Mutations in an antibody Fv against a Streptomyces HEAT repeat domain-containing protein

Target sequence: MTSNAGTEPRTDRTGPDRSASMRDAVSDSWSVRAAAGRRLAADAEVPEVAVVLGRLLLDAHNTFVTRETAEALLLRGDVPGLRLVLAALATADAQSGDQIQSAILNVCEQSREDIERLSELAAALVPDRDAGVREEARGLLGPGR

Starting Fv, numbered sequentially along each chain: VH: QVQLQESGAEVMKPGASVKISCKATGYTSKHSATEWMKQRPGGGLEYIGEIYAEIGFTYYNEKFKGKATFTADTSSNTAYMQLSSLTSEDSAVYYCARTSLLYGYWGQGTTLTVSS VL: DIELTQSPATLSVTPGDSVSLSCRASQSVHLSLHWYQQKSHEPPRLLIKYASTLLSGIPSRFSGSGSGTDFTLSINSVETEDFGMYFCGQTKGGSKTFGGGTKLEIK

Folding the sequences together gives this model.
């Protein structure tokens, strides 16, 4: 890991940092899994990372892991992050679904600007190839109920 | 400030078609859907479907496939719903709504009466 | 489809009473349950989104609670302007259905 804190170049962090986070994602400790979710969110576009993030979003043992992973993905402010969150929501049980929707409210619906950004991102997912993602995106774009 | 103006009430004969319009003024979001609902006298609301005019995507509730057709004219901020092969079961008030999560904008409703 | 069952069908009350309206979903809708008010000859008006978030301009005597399958709309100290129909509606997963309504009427 370089310490170029004042300059944040787009460096390939495939090595030790990602590998450590991937190992942490299967830790017996929920706090270690949650931290892994927060770190791995930056690499959401990497296929193997996306699979792990999907599992953390639906963590069977602690919905704090679900919540932290969802918020980190949503804080990306982009379609890949939102897509993973909606894919998880489509199959979530009651407890995980509540936490995922709460994360969306907390990160994406706190201002008029947040809601307009969320609407733009969700609109890109309406024609998505996955039925669960399409349906959840349409749910976000429904009448201003 | 968004307002939705629907076209006026219609009295139609069975078998005809009707086109209901929904014009938005003051609209600030290009990404929200125009959604359509049906309400019969004394009844609850039924969702018909929605159109995302900017991307040209439509979704129809299965119950209304073949009955309703959505179009839009983005230059005039107007959405349309055509109802075909009218029967007395189509007599209702039809609402359009345009939404973001902050905005619940509904038209005043279009009353359709289909009489033999 | 996710069915929403509202109860009671009618509530007859005196202004100043406090009331609760129930909406039950046939399966979990998480927080994606919304409440609407409809007065005679008017379109529905959204009161509460996502179970408990009160829209701007709606009086604080209105509140919502619940998640999953059981939801409640409460009106603390009903005012004469509150009489009318109340609908719940859900938007989980692009599914969009409404309850049959509760009529709030003057006793």
């Amino acid at each position: 890991m370089t310490s170029n804190a004042g300059t944040e170049p787009r460096t390939d962090r495939t090595g030790p940092d990602r590998s450590a986070s991937m190992r942490d994602a299967v830790s017996d400790s929920w706090s270690v899994r949650a931290a892994a979710g927060r770190r791995l969110a930056a690499d959401a576009e990497v296929p193997e990372v996306a699979v792990v993030l999907g599992r953390l979003l639906l963590d069977a043992h602690n919905t704090f892991v679900t919540r932290e992973t969802a918020e980190a993905l949503l804080l990306r402010g982009d379609v890949p992050g939102l897509r993973l969150v909606l894919a998880a929501l489509a199959t979530a049980d009651a407890q995980s679904g509540d936490q995922i929707q709460s994360a969306i409210l907390n990160v994406c619906e706190q201002s008029r600007e947040d809601i307009e950004r969320l609407s733009e991102l969700a609109a890109a997912l309406v024609p998505d190839r996955d039925a669960g993602v399409r349906e959840e995106a349409r749910g976000l774009l429904g009448p201003g109920r | 400030q968004v307002q939705l103006q629907e076209s006026g009430a219609e009295v139609m004969k069975p078998g005809a078609s009707v086109k209901i319009s929904c014009k938005a003024t003051g609209y600030t979001s290009k990404h929200s859907a125009t959604e359509w609902m049906k309400q019969r006298p004394g009844g609850g609301l039924e969702y018909i479907g929605e159109i995302y005019a900017e991307i040209g995507f439509t979704y129809y509730n299965e119950k209304f496939k073949g009955k309703a057709t959505f179009t839009a004219d983005t230059s005039s901020n107007t959405a349309y719903m055509q109802l075909s092969s009218l029967t007395s079961e189509d007599s209702a008030v039809y609402y359009c709504a345009r939404t973001s999560l902050l905005y619940g904008y509904w038209g005043q409703g279009t009353t359709l009466t289909v009489s033999s | 489809d996710i069915e929403l069952t509202q109860s009671p069908a009618t509530l007859s009350v005196t202004p100043g009473d406090s009331v609760s309206l129930s909406c039950r979903a046939s399966q979990s809708v998480h927080l994606s349950l919304h409440w609407y008010q409809q007065k005679s000859h008017e379109p529905p008006r959204l009161l509460i989104k996502y179970a408990s978030t009160l829209l701007s301009g709606i009086p604080s005597r209105f509140s919502g609670s619940g998640s999953g399958t059981d939801f409640t709309l409460s009106i603390n100290s009903v005012e004469t302007e509150d009489f009318g129909m109340y609908f719940c509606g859900q938007t989980k997963g692009g599914s969009k259905t409404f309850g049959g309504g509760t009529k709030l009427e003057i006793k």

All structures and binding outcomes described here were computed, and none was measured in an experiment.

1. Light Gly93Asp was examined first. Predicted binding was diminished by it, and the starting design remained the baseline. This CDR-L3 glycine had only grazed target Glu135 and Glu136. The variant could not be placed reliably on the target, but an added carboxylate beside two glutamates would plausibly be repelled.

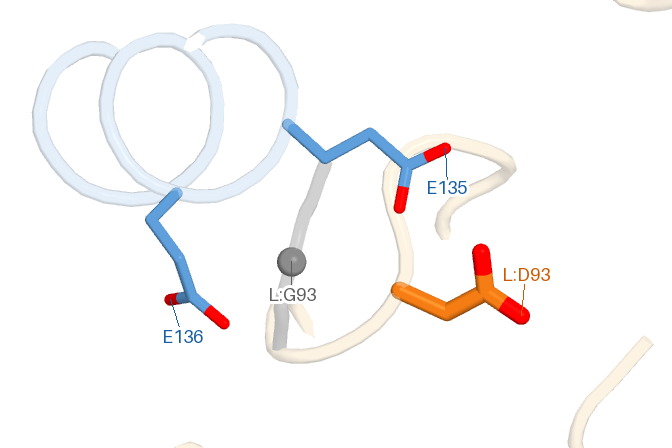
Light Gly93Asp is shown with target Glu135 and Glu136, with the old side chain in gray, the new one in orange and target residues in blue. These views use one predicted model apiece and draw its polar contacts as dashes; the text goes by what most predictions agree on, which may be fewer bonds.

2. The variant with heavy Tyr52Glu and Gly104His was predicted to engage the target far less strongly than the baseline did. In CDR-H2, Tyr52 had rested against target Val126 and Leu141, while Gly104 in CDR-H3 had made no steady contact. Glutamate would seem a poor partner for that hydrophobic patch, but no dependable pose emerged and neither mutation was tried alone.

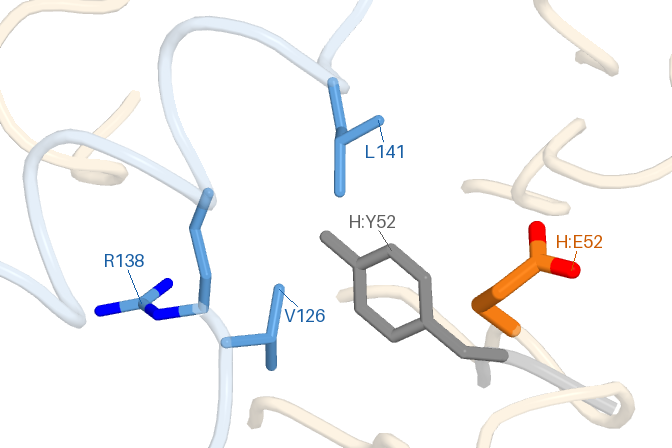
Heavy Tyr52Glu is shown with target Val126, Arg138 and Leu141.

3. Together, heavy Tyr103Arg, light Ser28Trp and light Leu55His sharply decreased predicted affinity. Heavy Tyr103 in CDR-H3 had lain against target Arg112 and hydrogen-bonded to it, whereas light Ser28 and Leu55 had only brushed target Ala94 and Arg145, respectively. One arginine facing another may have been unfavorable, although the new pose was uncertain and any of the three mutations could have contributed.

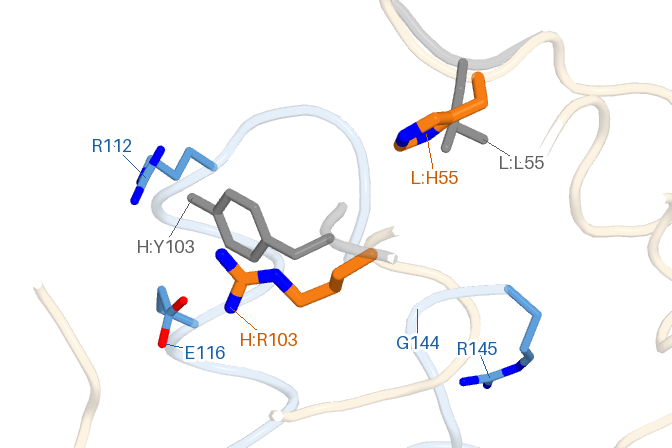
Heavy Tyr103Arg and light Leu55His are laid onto the earlier design's pose, with target Arg112, Glu116, Gly144 and Arg145.

4. Compared with the baseline, the binder carrying heavy Tyr59Ala showed a loss of predicted affinity. The CDR-H2 tyrosine had packed against target Arg138, which also formed a salt bridge with heavy Glu50 and a hydrogen bond with heavy Tyr47. No trustworthy pose was obtained, but a methyl group probably could not replace the broad surface that the ring had offered the arginine.

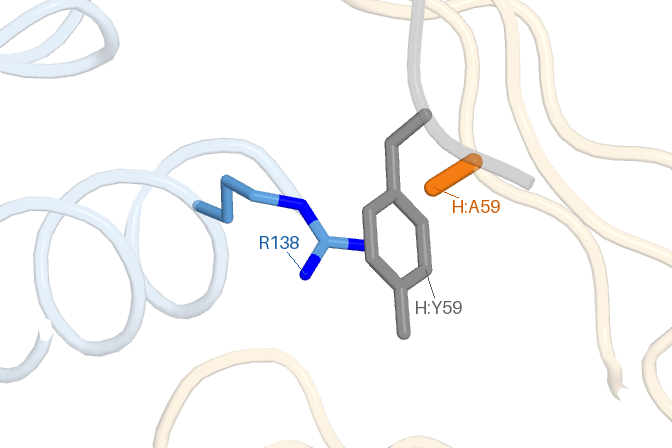
Heavy Tyr59Ala is shown with target Arg138.

5. Once heavy Ser32Ala, Thr99Val and Tyr103Gly were in the sequence, computed affinity was lower. Ser32 in CDR-H1 had lacked a steady contact. In CDR-H3, Thr99 had hydrogen-bonded to the backbone of target Leu141 and Gly142, and Tyr103 had held target Arg112. Valine lacks threonine's hydroxyl and glycine has no side chain, so either loss could have mattered. The variant's own contacts could not be established.

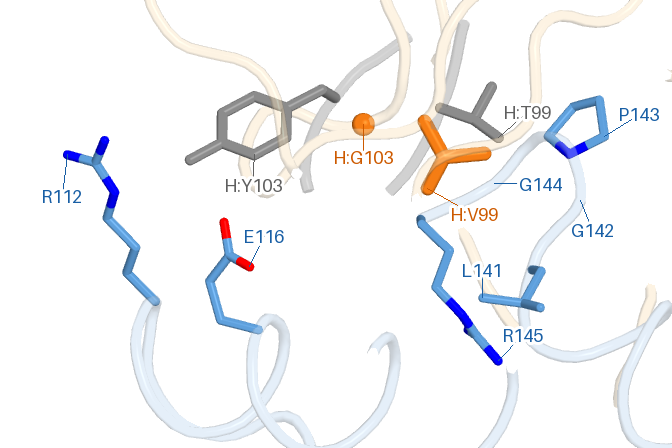
Heavy Thr99Val and Tyr103Gly are shown with target Arg112, Glu116 and Leu141 through Arg145.

6. Light Lys49Arg was examined next. Modelled binding was enhanced by it, and this variant became the baseline. The framework lysine had lain against target Arg145, a residue of like charge. The arginine instead packed against target Glu109 and formed a salt bridge with it. Reaching this more compatible partner probably accounted for the gain.

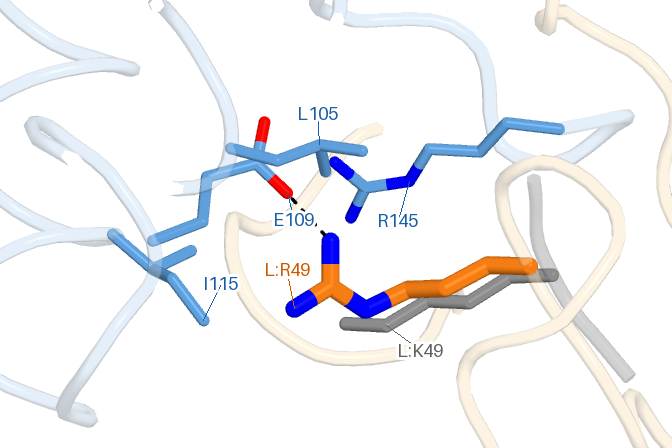
Light Lys49Arg is shown with target Leu105, Glu109, Ile115 and Arg145.

7. The variant with heavy Phe57Tyr and light Ser28Ile was predicted to engage the target less strongly than the baseline did, and was set aside. The CDR-H2 tyrosine kept phenylalanine's contacts with target Val126 and Pro127. The CDR-L1 isoleucine packed against target Ala94, which serine had scarcely reached, and light Lys92 gained a salt bridge to target Glu136. These contacts did not explain the decline.

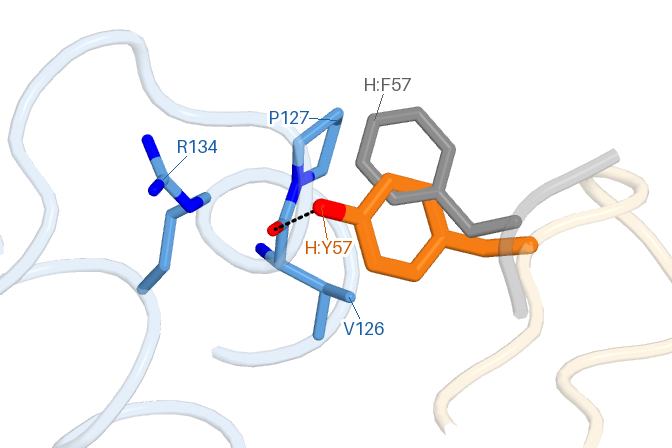
Heavy Phe57Tyr is shown with target Val126, Pro127 and Arg134.

8. Within CDR-L1, light His34Trp did not appreciably alter predicted affinity, and the baseline stayed. Histidine had made no steady contact, whereas tryptophan reached target Arg145. Elsewhere, heavy Ile55 gained contact with target Val126, and heavy Tyr47 lost its hydrogen bond to target Arg138. The gains and the loss may have cancelled.

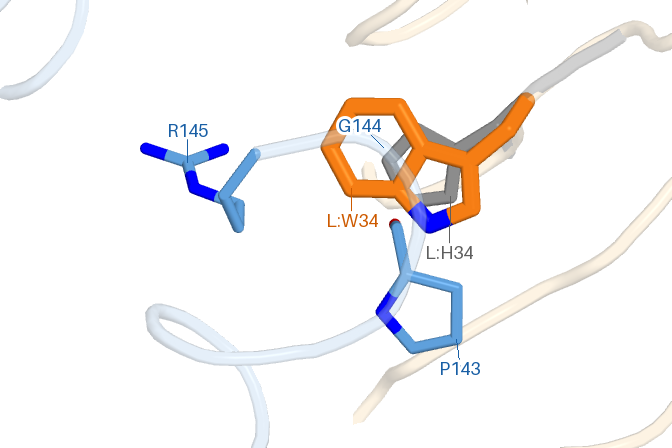
Light His34Trp is shown with target Pro143, Gly144 and Arg145.

9. Compared with the baseline, the binder carrying heavy His31Asn and Leu101Ala showed a gain in predicted affinity, and both mutations were carried forward. Asn31 in CDR-H1 kept histidine's contact with target Ala123. In CDR-H3, Leu101 had packed against target Ile115, Glu116 and Ser119, with its backbone hydrogen-bonded to target Arg145. Alanine sat against target Arg112 and Glu116 instead, and heavy Phe57 lost contact with target Pro127. A smaller side chain may have let CDR-H3 settle more easily, but the contacts offered no clear explanation and the two mutations were not separated.

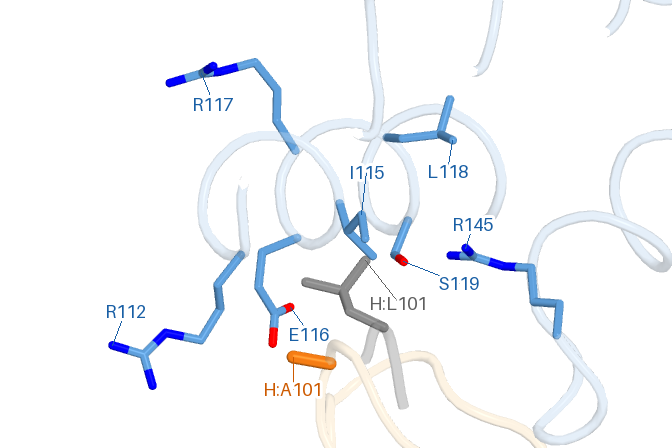
Heavy Leu101Ala is shown with target Arg112, Ile115, Glu116, Ser119 and Arg145.

10. Once heavy Tyr59Asp, Thr99Met and Leu102Tyr were in the sequence, computed affinity was much lower, and none was kept. The original residues had packed against target Arg138, Pro143 and Arg112, respectively, and the variant found no reliable pose. Removing the heavy Tyr59 ring had already been costly in variant 4, and the two bulkier CDR-H3 residues may have added crowding, though their shares could not be told apart.

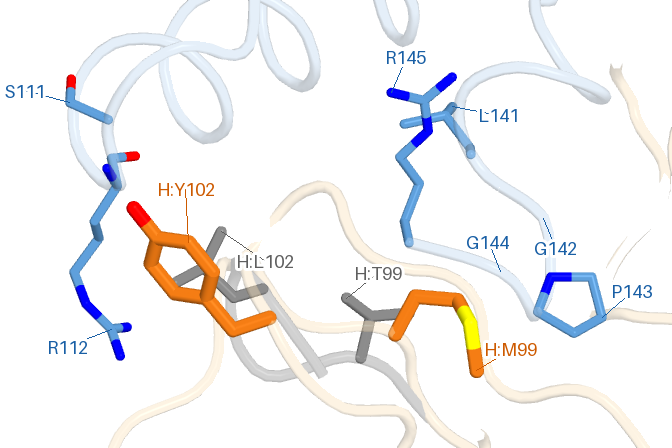
Heavy Thr99Met and Leu102Tyr are shown with target Ser111, Arg112 and Leu141 through Arg145.

11. Heavy Gly104Thr, light Arg49Trp and light Tyr50Trp were examined together. Predicted binding was greatly enhanced, and all three entered the baseline. Heavy Gly104 had only skimmed target Pro143, whereas threonine hydrogen-bonded to the backbone of target Gly144. Light Arg49 had paired with target Glu109 but by now also lay close to the like charge of target Arg145. Tryptophan gave up the salt bridge and packed against both residues and target Leu105. In CDR-L2, Tyr50 had touched target Leu105 and Arg145, while Trp50 spread across target Gln101, Ile104, Leu105 and Leu140. Heavy Ala101 left target Arg112 and gained backbone-to-backbone hydrogen bonds with target Leu141 and Arg145. Heavy Phe57 reached target Arg134, while heavy Glu35 and Ala97 lost contact with target Pro143. Greater hydrophobic burial, relief of repulsion and the new hydrogen bonds probably contributed, but no single mutation could be credited.

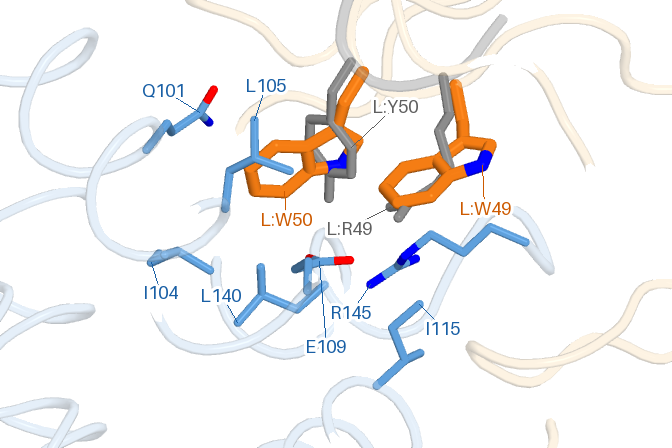
Light Tyr50Trp and Arg49Trp are shown with target Gln101, Ile104, Leu105, Glu109, Leu140 and Arg145.

12. The variant with heavy Ala101Arg and light Ser28Thr was predicted to engage the target far less strongly than the baseline did. The threonine, like serine, hardly met target Ala94. The arginine reached target Ile115, formed a salt bridge with target Glu109 and hydrogen-bonded to the backbone of target Leu140 and Pro143. However, alanine's packing against target Ser119 and Leu141 disappeared, along with its backbone bond to the latter. Heavy Leu102, heavy Thr104 and light Ser32 also lost hydrogen bonds to the target. The long arginine may have displaced CDR-H3, although it was not tried alone.

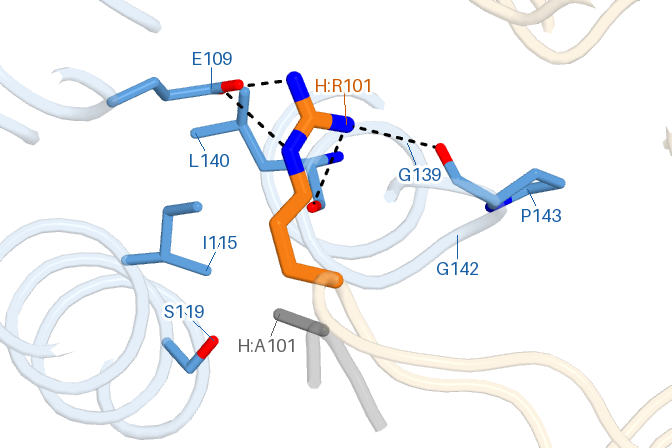
Heavy Ala101Arg is shown with target Glu109, Ile115, Ser119, Leu140 and Pro143.

13. Together, heavy Tyr103Asp and light Gly94Ala left predicted affinity about the same and were not adopted. Heavy Tyr103 now made only glancing contact with the target, as did the aspartate. In CDR-L3, alanine kept glycine's backbone hydrogen bond to target Arg138 but exchanged the backbone bond with target Glu135 for packing. Light Lys92 gained a salt bridge to target Glu136, and heavy Ile55 met target Val126. Against that, heavy Leu102 and light His30 lost hydrogen bonds to target Arg112 and Asp98, respectively. These changes may have roughly balanced.

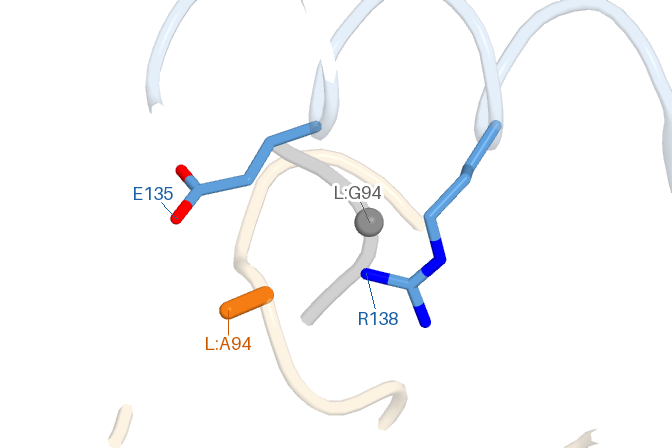
Light Gly94Ala is shown with target Glu135 and Arg138, with the old binder laid onto the new pose.

14. Compared with the baseline, the binder carrying heavy Thr99Ile and light Gly94Ala showed a large loss of predicted affinity. Threonine had packed against target Pro143, whereas the larger isoleucine only grazed target Leu141 through Gly144. The alanine's contacts and the losses elsewhere matched those in variant 13. That pointed toward a poor fit for isoleucine, without isolating it, since variant 13 had also carried heavy Tyr103Asp.

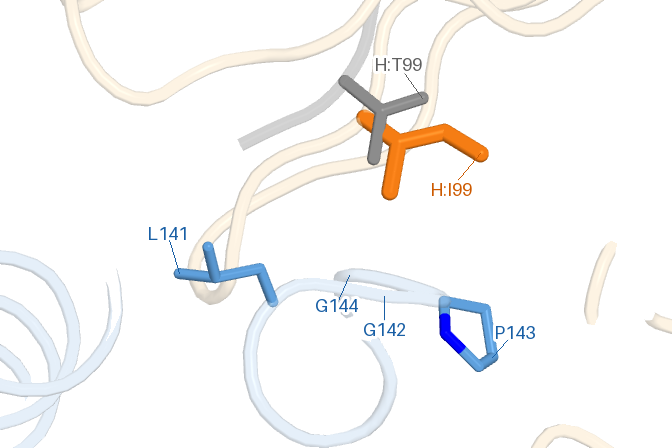
Heavy Thr99Ile is shown with target Leu141, Gly142, Pro143 and Gly144.

15. Once heavy Ala101Val was in the sequence, computed affinity was lower than the baseline's. Valine kept the packing against target Ser119 and Leu141 and added target Ile115. Its backbone bond with target Arg145 survived, but the one with target Leu141 was lost, as was the bond from the heavy Leu102 backbone to target Arg112. In keeping with the leucine and arginine results, extra bulk here appeared to hinder close approach of the CDR-H3 backbone.

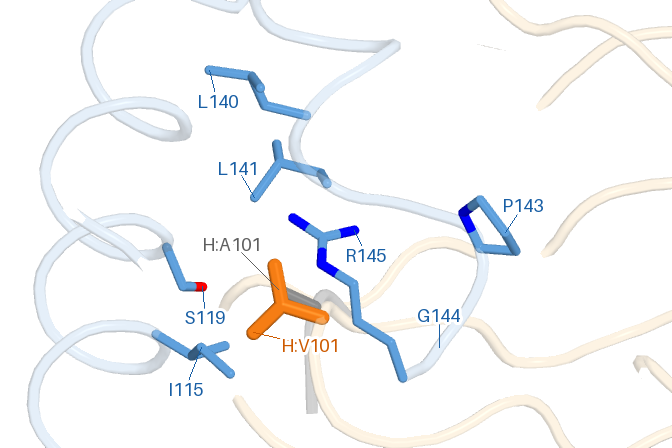
Heavy Ala101Val is shown with target Ile115, Ser119, Leu141 and Arg145.

The best design overall was variant 11, which was predicted to bind far better than the start. It carried heavy His31Asn, Leu101Ala and Gly104Thr, with light Lys49Trp and Tyr50Trp.

Final sequence: VH: QVQLQESGAEVMKPGASVKISCKATGYTSKNSATEWMKQRPGGGLEYIGEIYAEIGFTYYNEKFKGKATFTADTSSNTAYMQLSSLTSEDSAVYYCARTSALYTYWGQGTTLTVSS VL: DIELTQSPATLSVTPGDSVSLSCRASQSVHLSLHWYQQKSHEPPRLLIWWASTLLSGIPSRFSGSGSGTDFTLSINSVETEDFGMYFCGQTKGGSKTFGGGTKLEIK

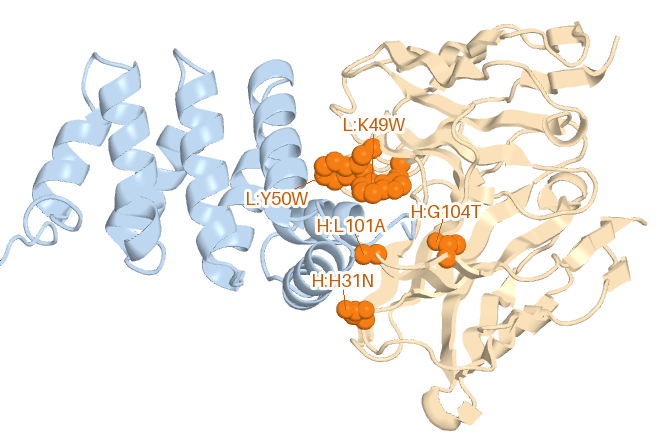
The whole final complex is shown with the target in pale blue, the binder in pale orange and the side chains that differ from the start as orange spheres.

The predictions favored a binder with aromatic surfaces on both chains and a close-fitting CDR-H3. Light Trp49 and Trp50, which arrived together with heavy Thr104, covered the patch around target Ile104, Leu105 and Leu140, while light His30, Leu31 and Ser32 held target Gln101. Heavy Tyr52 and Phe57 covered target Val126. Target Arg138 was served by the acid of heavy Glu50, the ring of heavy Tyr59, and hydrogen bonds from heavy Tyr47 and the light Gly94 backbone. Along target Leu141 through Arg145, the favored CDR-H3 had alanine at heavy 101 and threonines at heavy 99 and 104. The predictions argued against bulk at heavy 101, an acid at light 93 and loss of the ring at heavy 59. Less certainly, because those mutations came in combinations, they also argued against an acid at heavy 52 and purely hydrophobic replacements at heavy 99.